A nanobody against a bacterial four helix bundle protein

The target is a four helix bundle protein from bacteria: MDMVVQIYQLSTAFPNSEIYRLTSQITRAASSVPANIAEGHARGTTKIDFAHFLAIAKGSLMETETFLMLAVRLNNLTPEQANPTLSLITEISKMLTSLRYRILNN

The starting nanobody, numbered sequentially along its chain: QVQLQESGGGLVQPGGSLRLSCAASGSIDDVIGMGWYRQTPGNQRELVATIFIGFLTNYADSLKGRFTISRENAENTVYLQMNSLKPEDTAIYYCKYSDLSEDDDLESYWGQGTQVTVSS

Predicted structure:
Amino acid sequence: MDMVVQIYQLSTAFPNSEIYRLTSQITRAASSVPANIAEGHARGTTKIDFAHFLAIAKGSLMETETFLMLAVRLNNLTPEQANPTLSLITEISKMLTSLRYRILNN
Amino acid sequence: QVQLQESGGGLVQPGGSLRLSCAASGSIDDVIGMGWYRQTPGNQRELVATIFIGFLTNYADSLKGRFTISRENAENTVYLQMNSLKPEDTAIYYCKYSDLSEDDDLESYWGQGTQVTVSS
């Protein structure tokens, strides 16, 4: 399952009081990950441009992770609910880091 | 060398559905992304949908809910399911494949394109 879809599904468990803060922030951050990769992919005639967008995408991914951890700490999610998505975030982070390193180091 | 084989285009009435497929073969290494772009007469190619690093999907905002991109595991094949087709979806649809070369340069490959025509 796509990480972004998992985030949207998890956010349905958030209380209505969080709808405009946590839900909005985590879904924005999650959606920015593939959007920035797509921007770099569509534009990127140079590897430096693509690496730039990968760095932005990774930043959004870490933002998503932070908001997900916060949701658990606030008891909006259990650790069991969040852990599969946190594991997926870790895998995506490793892939983005490795890809950016290969692009920048020839 | 990567070869892309597109299929599934054709003529369909408004409201109909088509499923495009694109299979990548050849020197398949370090896949960054696969996806679909389209070009209407008189316009530049525009993004339809992509899958990056095997599972991150992205769609053009105007096509959300009507089009779905998916990937067949282990075969480097992507599909574009197109529902509720409208005449403005008439275009040549191109598969795009991107990877890193042996020198870690970003490389992209385009398919030949498949015509989708939506008319009554």
């Amino acid at each position: 399952m796509d990480m972004v879809v998992q985030i949207y599904q998890l956010s349905t468990a958030f209380p209505n009081s969080e709808i405009y803060r946590l839900t909005s922030q985590i879904t924005r951050a999650a959606s920015s990950v593939p959007a920035n990769i797509a921007e770099g992919h569509a534009r990127g005639t140079t590897k430096i441009d693509f690496a730039h967008f990968l760095a932005i995408a990774k930043g959004s991914l870490m933002e998503t992770e932070t908001f997900l951890m916060l949701a658990v700490r606030l008891n909006n999610l259990t650790p069991e609910q969040a852990n599969p998505t946190l594991s997926l975030i870790t895998e995506i982070s490793k892939m983005l880091t490795s890809l950016r390193y290969r692009i920048l180091n020839n | 060398q990567v070869q892309l084989q597109e299929s599934g285009g054709g003529l369909v009435q408004p409201g109909g559905s088509l499923r495009l497929s694109c299979a990548a073969s050849g020197s398949i290494d370090d896949v960054i992304g696969m996806g679909w772009y389209r070009q209407t007469p008189g316009n530049q190619r525009e993004l339809v949908a992509t899958i990056f690093i095997g599972f991150l999907t992205n769609y053009a905002d105007s096509l959300k809910g009507r089009f779905t991109i998916s990937r067949e595991n282990a075969e480097n094949t992507v599909y574009l399911q197109m529902n509720s087709l409208k005449p403005e979806d008439t275009a040549i649809y191109y598969c795009k494949y991107s990877d890193l070369s042996e020198d870690d340069d970003l490389e992209s490959y385009w398919g030949q394109g498949t015509q989708v025509t939506v008319s009554s």

All structures and effects on binding described here are computed rather than measured.

The first round makes the replacement N58Y in the nanobody's CDR2, where Asn58 rests against the target's Pro34 and Ala38. The variant ranks higher than the starting design and becomes the current lead. Tyr58 keeps both contacts and also reaches the target's Ala35, although the binder's Lys96 loses a hydrogen bond to the backbone of target His41. A broad ring probably covers these small, nonpolar helix residues better than a short amide does.

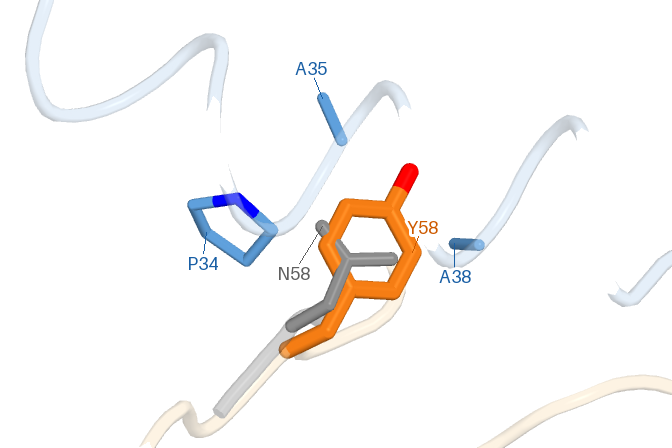
N58Y, with the old side chain in gray, the new one in orange and the target's Pro34, Ala35 and Ala38 in blue. Here and below, any dashes link polar atoms that lie close in one sampled model; a bond that most other predictions lack is treated as absent in the text.

Next comes T57P, at a CDR2 threonine whose backbone and side chain both hydrogen-bond to the target's Asp2. It scores far below the current lead, and no reliable binding pose emerges. Proline has neither an amide hydrogen nor a hydroxyl and restricts the backbone, which may be costly in this particular sequence context.

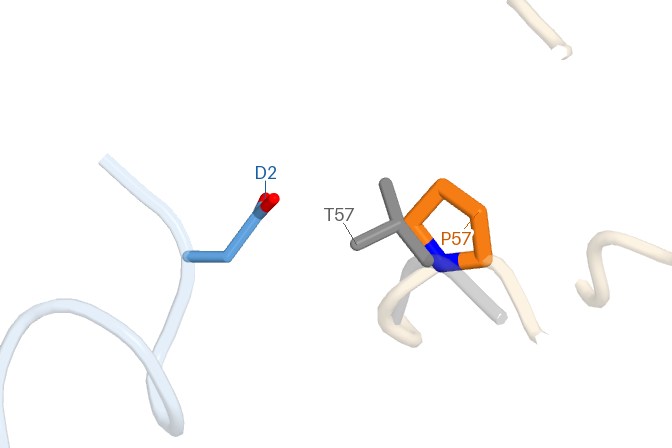
T57P beside the target's Asp2.

In CDR3, L100G removes a leucine side chain lying against the target's Leu99, Arg102 and Ile103. The replacement is predicted to diminish binding greatly. The variant cannot be placed with confidence, plausibly because glycine leaves a hydrophobic patch uncovered and loosens the loop.

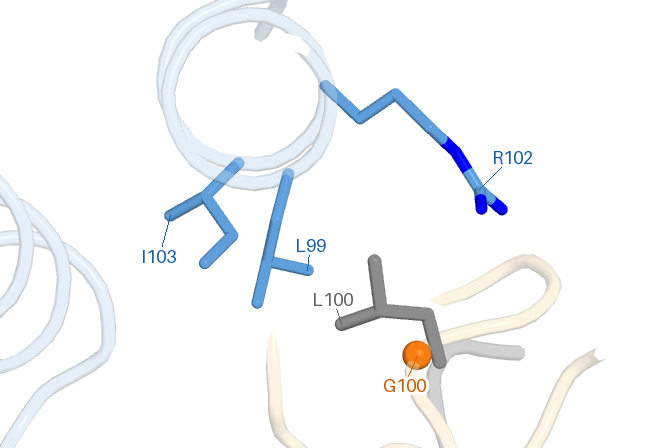
L100G laid onto the earlier pose, with the target's Leu99, Arg102 and Ile103.

Round four tries T57D at the threonine that hydrogen-bonds to the target's Asp2. It ranks about level with the current lead and is not kept. Asp57 retains the backbone bond and touches Asp2, but brings two negative charges together. The threonine hydroxyl therefore seems dispensable.

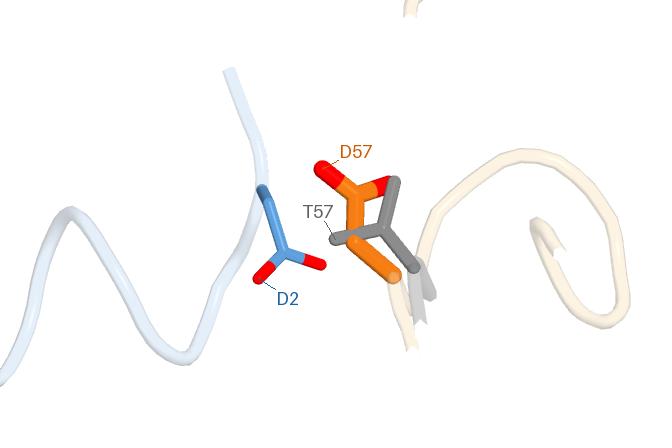
T57D next to the target's Asp2.

L100P puts proline in place of the leucine that meets the target's Leu99, Arg102 and Ile103. This variant ranks lower. The pose shifts, leaving Pro100 only grazing the target's Lys47, Ile103 and Asn106. The binder's Asp30 and Asp104 lose their salt bridges to target Arg102, while its Asp29 gains one. The rearrangement apparently does not make up for the leucine's packing.

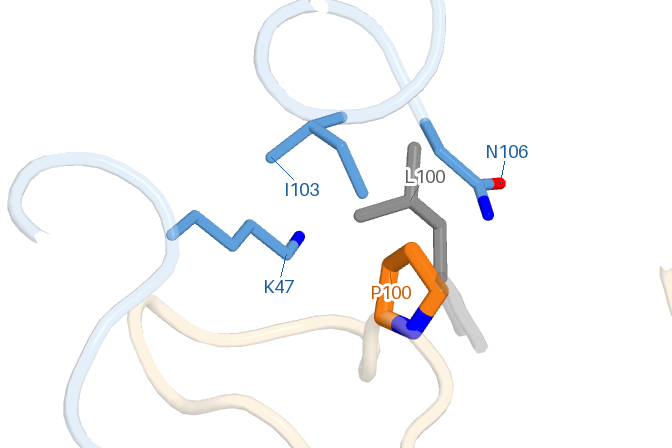
L100P with the target's Lys47, Ile103 and Asn106, the old binder laid onto the new pose.

The sixth round makes F55I in CDR2, where Phe55 lies on the target's Leu88 and Met95. The design scores far above the current lead and takes its place. Ile55 sits against the target's Leu88 and Ile92, and the neighboring binder residue Leu56 now reaches target Val33. A compact, branched side chain may fit this hydrophobic helix face more closely than a ring.

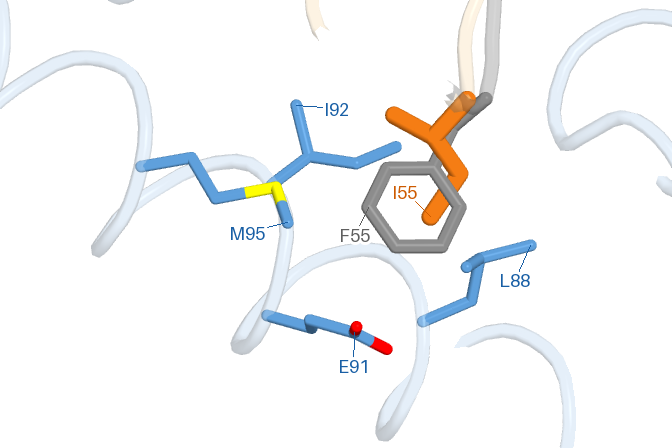
F55I among the target's Leu88, Glu91, Ile92 and Met95.

I55T, L100G and L106Y then arrive together. Beforehand, Ile55 contacts the target's Leu88 and Ile92, Leu100 its Leu99 and Ile103, and Leu106 its Phe50. The combination ranks far lower and yields no dependable pose. L100G was damaging alone and could account for this, so the other two replacements cannot be judged.

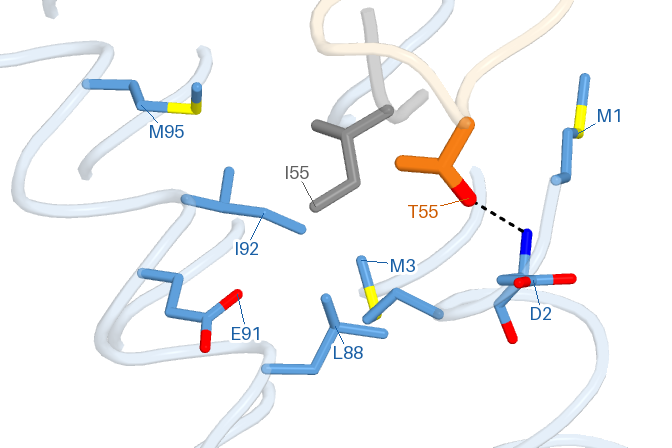
I55T with nearby target residues, including Leu88, Glu91, Ile92 and Met95.

E102D shortens a CDR3 glutamate that has no lasting contact with the target. Predicted binding is essentially unchanged, and the current lead stays. Asp102 brushes the target's Lys47, and the backbones of the binder's Ser101, Asp103 and Asp104 gain hydrogen bonds to that lysine. The contacts do not explain why these bonds bring no benefit.

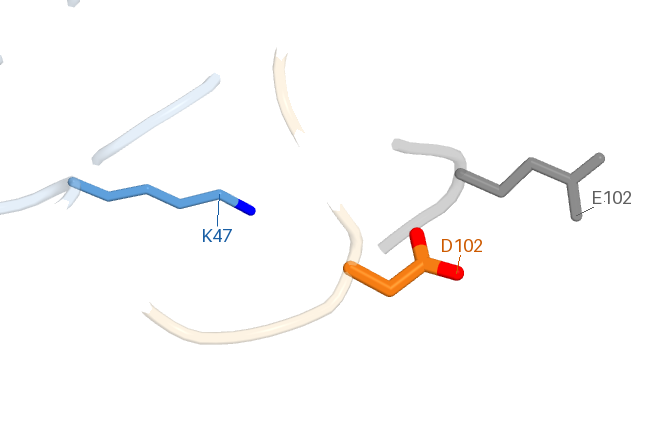
E102D near the target's Lys47, the old binder laid onto the new pose.

Round nine combines K96A, S98H and D104K in CDR3. Lys96 and Ser98 touch the target's His41, the serine with a hydrogen bond, while Asp104 forms a salt bridge with target Arg102 and a hydrogen bond with target Asn106. The variant scores about the same and is set aside. Ala96 loses contact, His98 preserves the bond to His41, and Lys104 lies against the target's Lys47 and Asn106, near the like charge of Arg102. Neither Lys96 nor the salt bridge appears essential, though opposing effects could cancel.

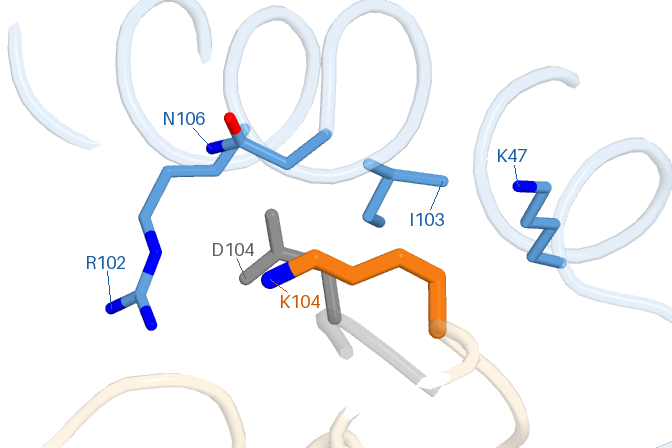
D104K with the target's Lys47, Arg102, Ile103 and Asn106.

The next round brings D29S, T57P and D103Y. Asp29 in CDR1 has no steady partner, Thr57 hydrogen-bonds to the target's Asp2, and Asp103 in CDR3 only skims target Lys47. Together they are predicted to boost binding, and all three pass into the current lead. Ser29 remains out of contact, Pro57 leans on Asp2 without hydrogen bonds, and Tyr103 spreads across the target's Thr46, Lys47 and Phe50. The binder's Ile32 and Ile55 also gain contacts with target His41 and Glu91, respectively. The new aromatic packing is a plausible cause, but no variant isolates it. Proline at 57, so costly earlier, is tolerated in this changed setting.

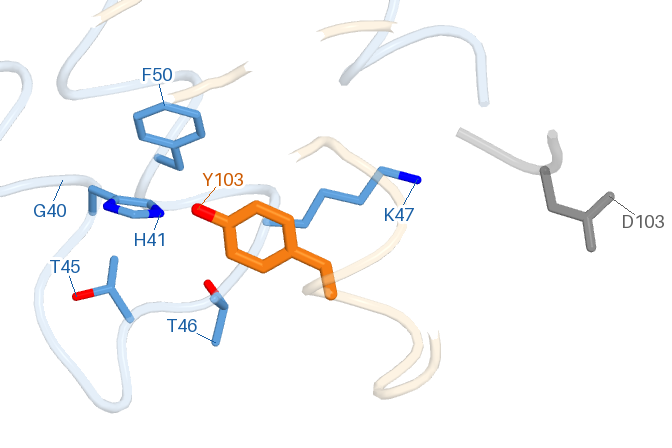
D103Y with target residues including Thr46, Lys47 and Phe50, the old binder laid onto the new pose.

I32N alters the CDR1 isoleucine that touches the target's His41 and Phe50. The result ranks far lower. Asn32 makes no stable contact, and although the binder gains some packing elsewhere, its Phe52, Ile53 and Ile55 lose the target's His41, Leu96 and Leu88, respectively. A polar amide likely suits these rings poorly, and the disturbance seems to spread to CDR2.

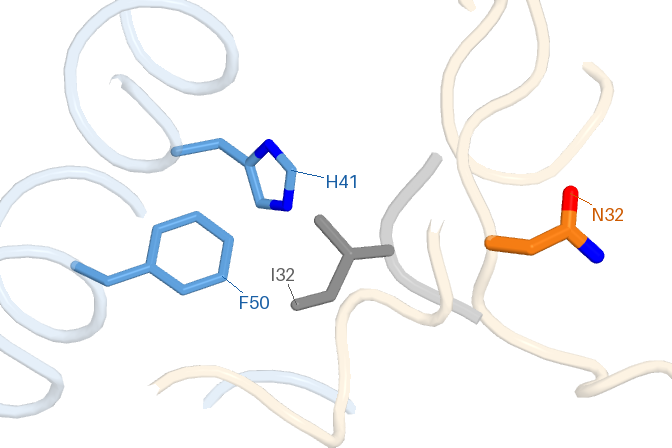
I32N beside the target's His41 and Phe50.

Y58N restores the original asparagine where Tyr58 covers the target's Pro34, Ala35 and Ala38. It scores far below the current lead, with no trustworthy pose. This agrees with the first round and suggests that the ring still matters after the intervening changes.

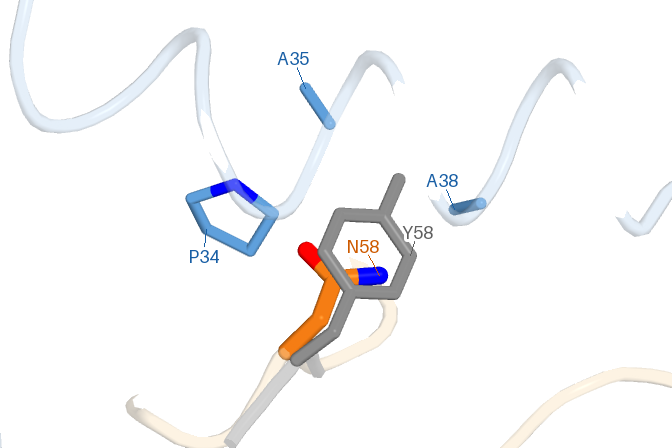
Y58N laid onto the earlier pose, with the target's Pro34, Ala35 and Ala38.

Y58M offers methionine to the same target patch of Pro34, Ala35 and Ala38. It is predicted to diminish binding sharply, and the binder's placement becomes uncertain. Hydrophobicity alone seems insufficient, perhaps because a flexible chain cannot reproduce tyrosine's flat, rigid face.

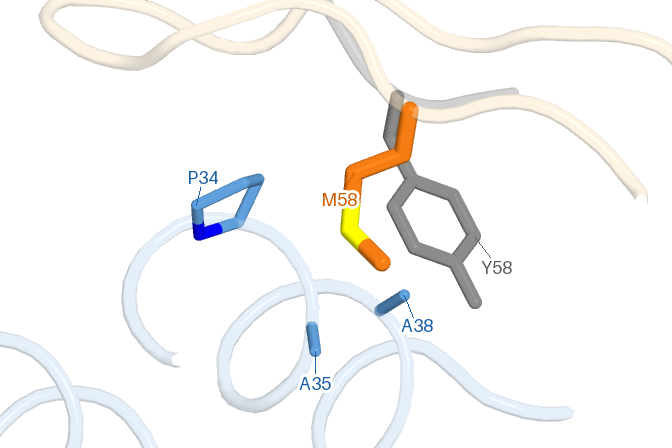
Y58M laid onto the earlier pose, by the target's Pro34, Ala35 and Ala38.

Round fourteen joins I32F, L56F and L100I. Ile32 contacts the target's His41 and Phe50, Leu56 its Val33 and Ile92, and Leu100 its Leu99 and Ile103. The trio ranks far lower and gives no convincing complex. All three positions stay hydrophobic, so size or shape is the likely problem, though no single replacement can be blamed.

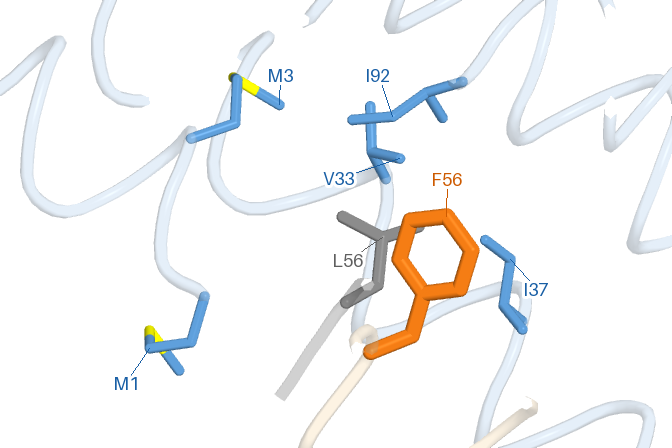
L56F with target residues including Val33, Ile37 and Ile92.

I53L, I55V and Y103S follow. Ile53 rests on the target's Met95 and Leu96, Ile55 on its Leu88, Glu91, Ile92 and Met95, and Tyr103 on its Thr46, Lys47 and Phe50. The variant scores roughly level with the current lead, which is retained. Leu53 keeps the same partners, while Val55 holds only Ile92 and Met95. Ser103 gives up the ring's packing, but its backbone hydrogen-bonds to Lys47, as do those of the binder's Ser101 and Asp104. These bonds may offset the lost packing.

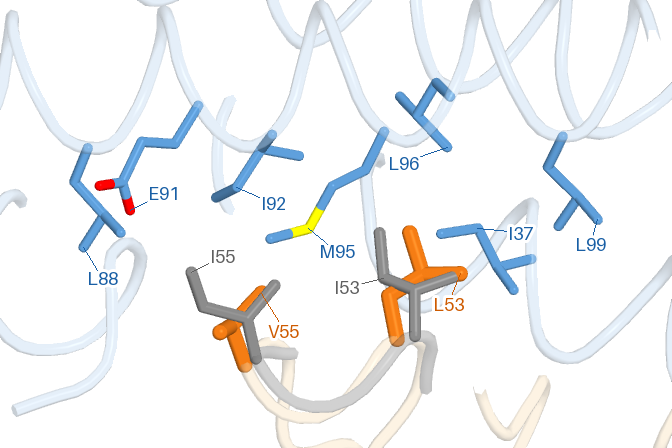
I55V and I53L with target residues including Leu88, Ile92, Met95 and Leu96.

E102Y replaces a CDR3 glutamate that now lightly touches the target's His41. The ranking hardly moves, and the replacement is not carried forward. Tyr102 settles against His41 and the binder's Tyr103 hydrogen-bonds to it, but the binder's Phe52 loses its own contact there. One interaction with the histidine may simply be traded for others.

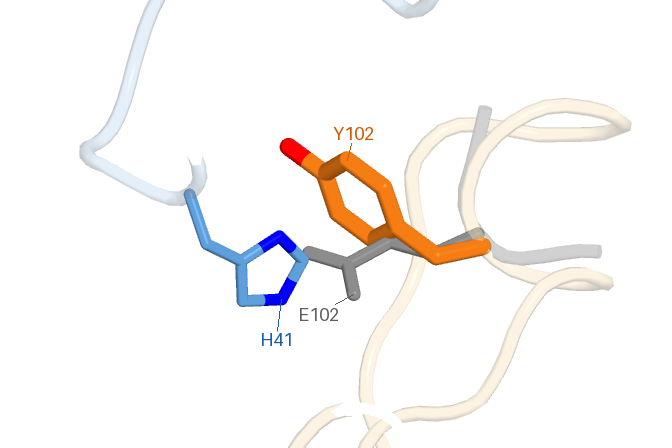
E102Y next to the target's His41.

Another round combines F52L, Y58F and L100G. Phe52 in CDR2 lies against the target's Ile37, Ala38 and His41, Tyr58 against its Pro34, Ala35 and Ala38, and Leu100 against its Leu99 and Ile103. The design scores far below the current lead and has no reliable pose. Glycine at 100 may again be enough to explain this, leaving the worth of the Phe52 ring and the Tyr58 hydroxyl unresolved.

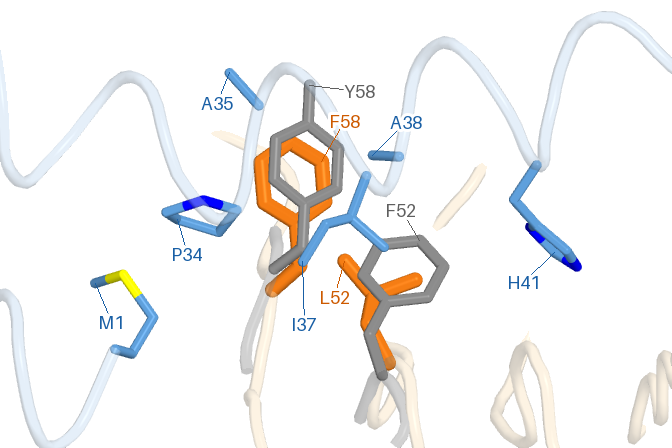
F52L and Y58F with target residues including Pro34, Ile37, Ala38 and His41.

I32Y puts tyrosine where the CDR1 isoleucine meets the target's His41 and Phe50. The variant ranks far lower, and its position on the target is uncertain. Taken with the asparagine result, this suggests a site that suits a nonpolar side chain of moderate size.

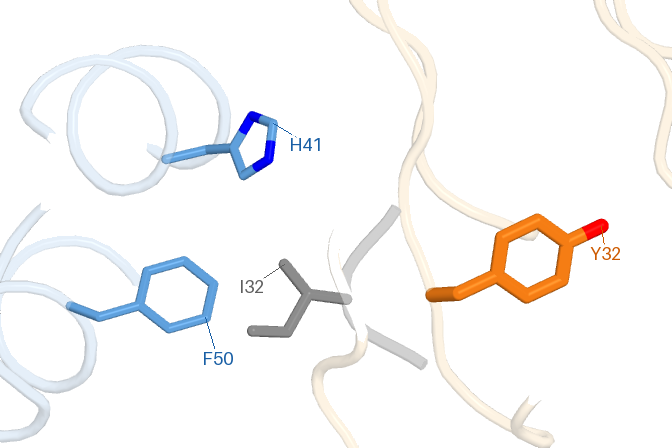
I32Y beside the target's His41 and Phe50.

The best design overall is that of round ten, which carries D29S, F55I, T57P, N58Y and D103Y. It ranks far higher than the starting nanobody, and its interface is predicted with confidence.

Its sequence is: QVQLQESGGGLVQPGGSLRLSCAASGSISDVIGMGWYRQTPGNQRELVATIFIGILPYYADSLKGRFTISRENAENTVYLQMNSLKPEDTAIYYCKYSDLSEYDDLESYWGQGTQVTVSS

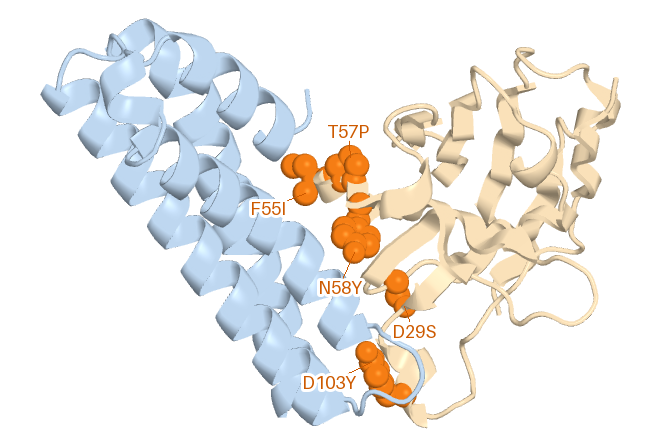
The whole final complex, with the target in pale blue, the binder in pale orange and the side chains that differ from the start as orange spheres.

Against this target, the predictions favor closely fitted, mostly nonpolar side chains on the exposed helix faces. The clearest preferences in the binder are tyrosine at 58 over the target's Pro34, Ala35 and Ala38, a compact branched residue at 55 by target Ile92, isoleucine at 32 against target His41 and Phe50, and leucine at 100 on target Leu99 and Ile103. The binder's Phe52, Ile53 and Leu56 complete this surface, though none is tested alone. Around it, binder Asp30 pairs with target Arg102, and binder Ser98 hydrogen-bonds to target His41.

The predictions leave more freedom at binder positions 102 to 104, where either aromatic packing or backbone hydrogen bonds can engage the target's Lys47, and where extra contacts do not necessarily help. They disfavor glycine or proline at binder position 100, asparagine or tyrosine at 32, asparagine or methionine at 58, and phenylalanine at 55. Proline at 57 depends on the surrounding sequence and should not be assumed to transfer to another design.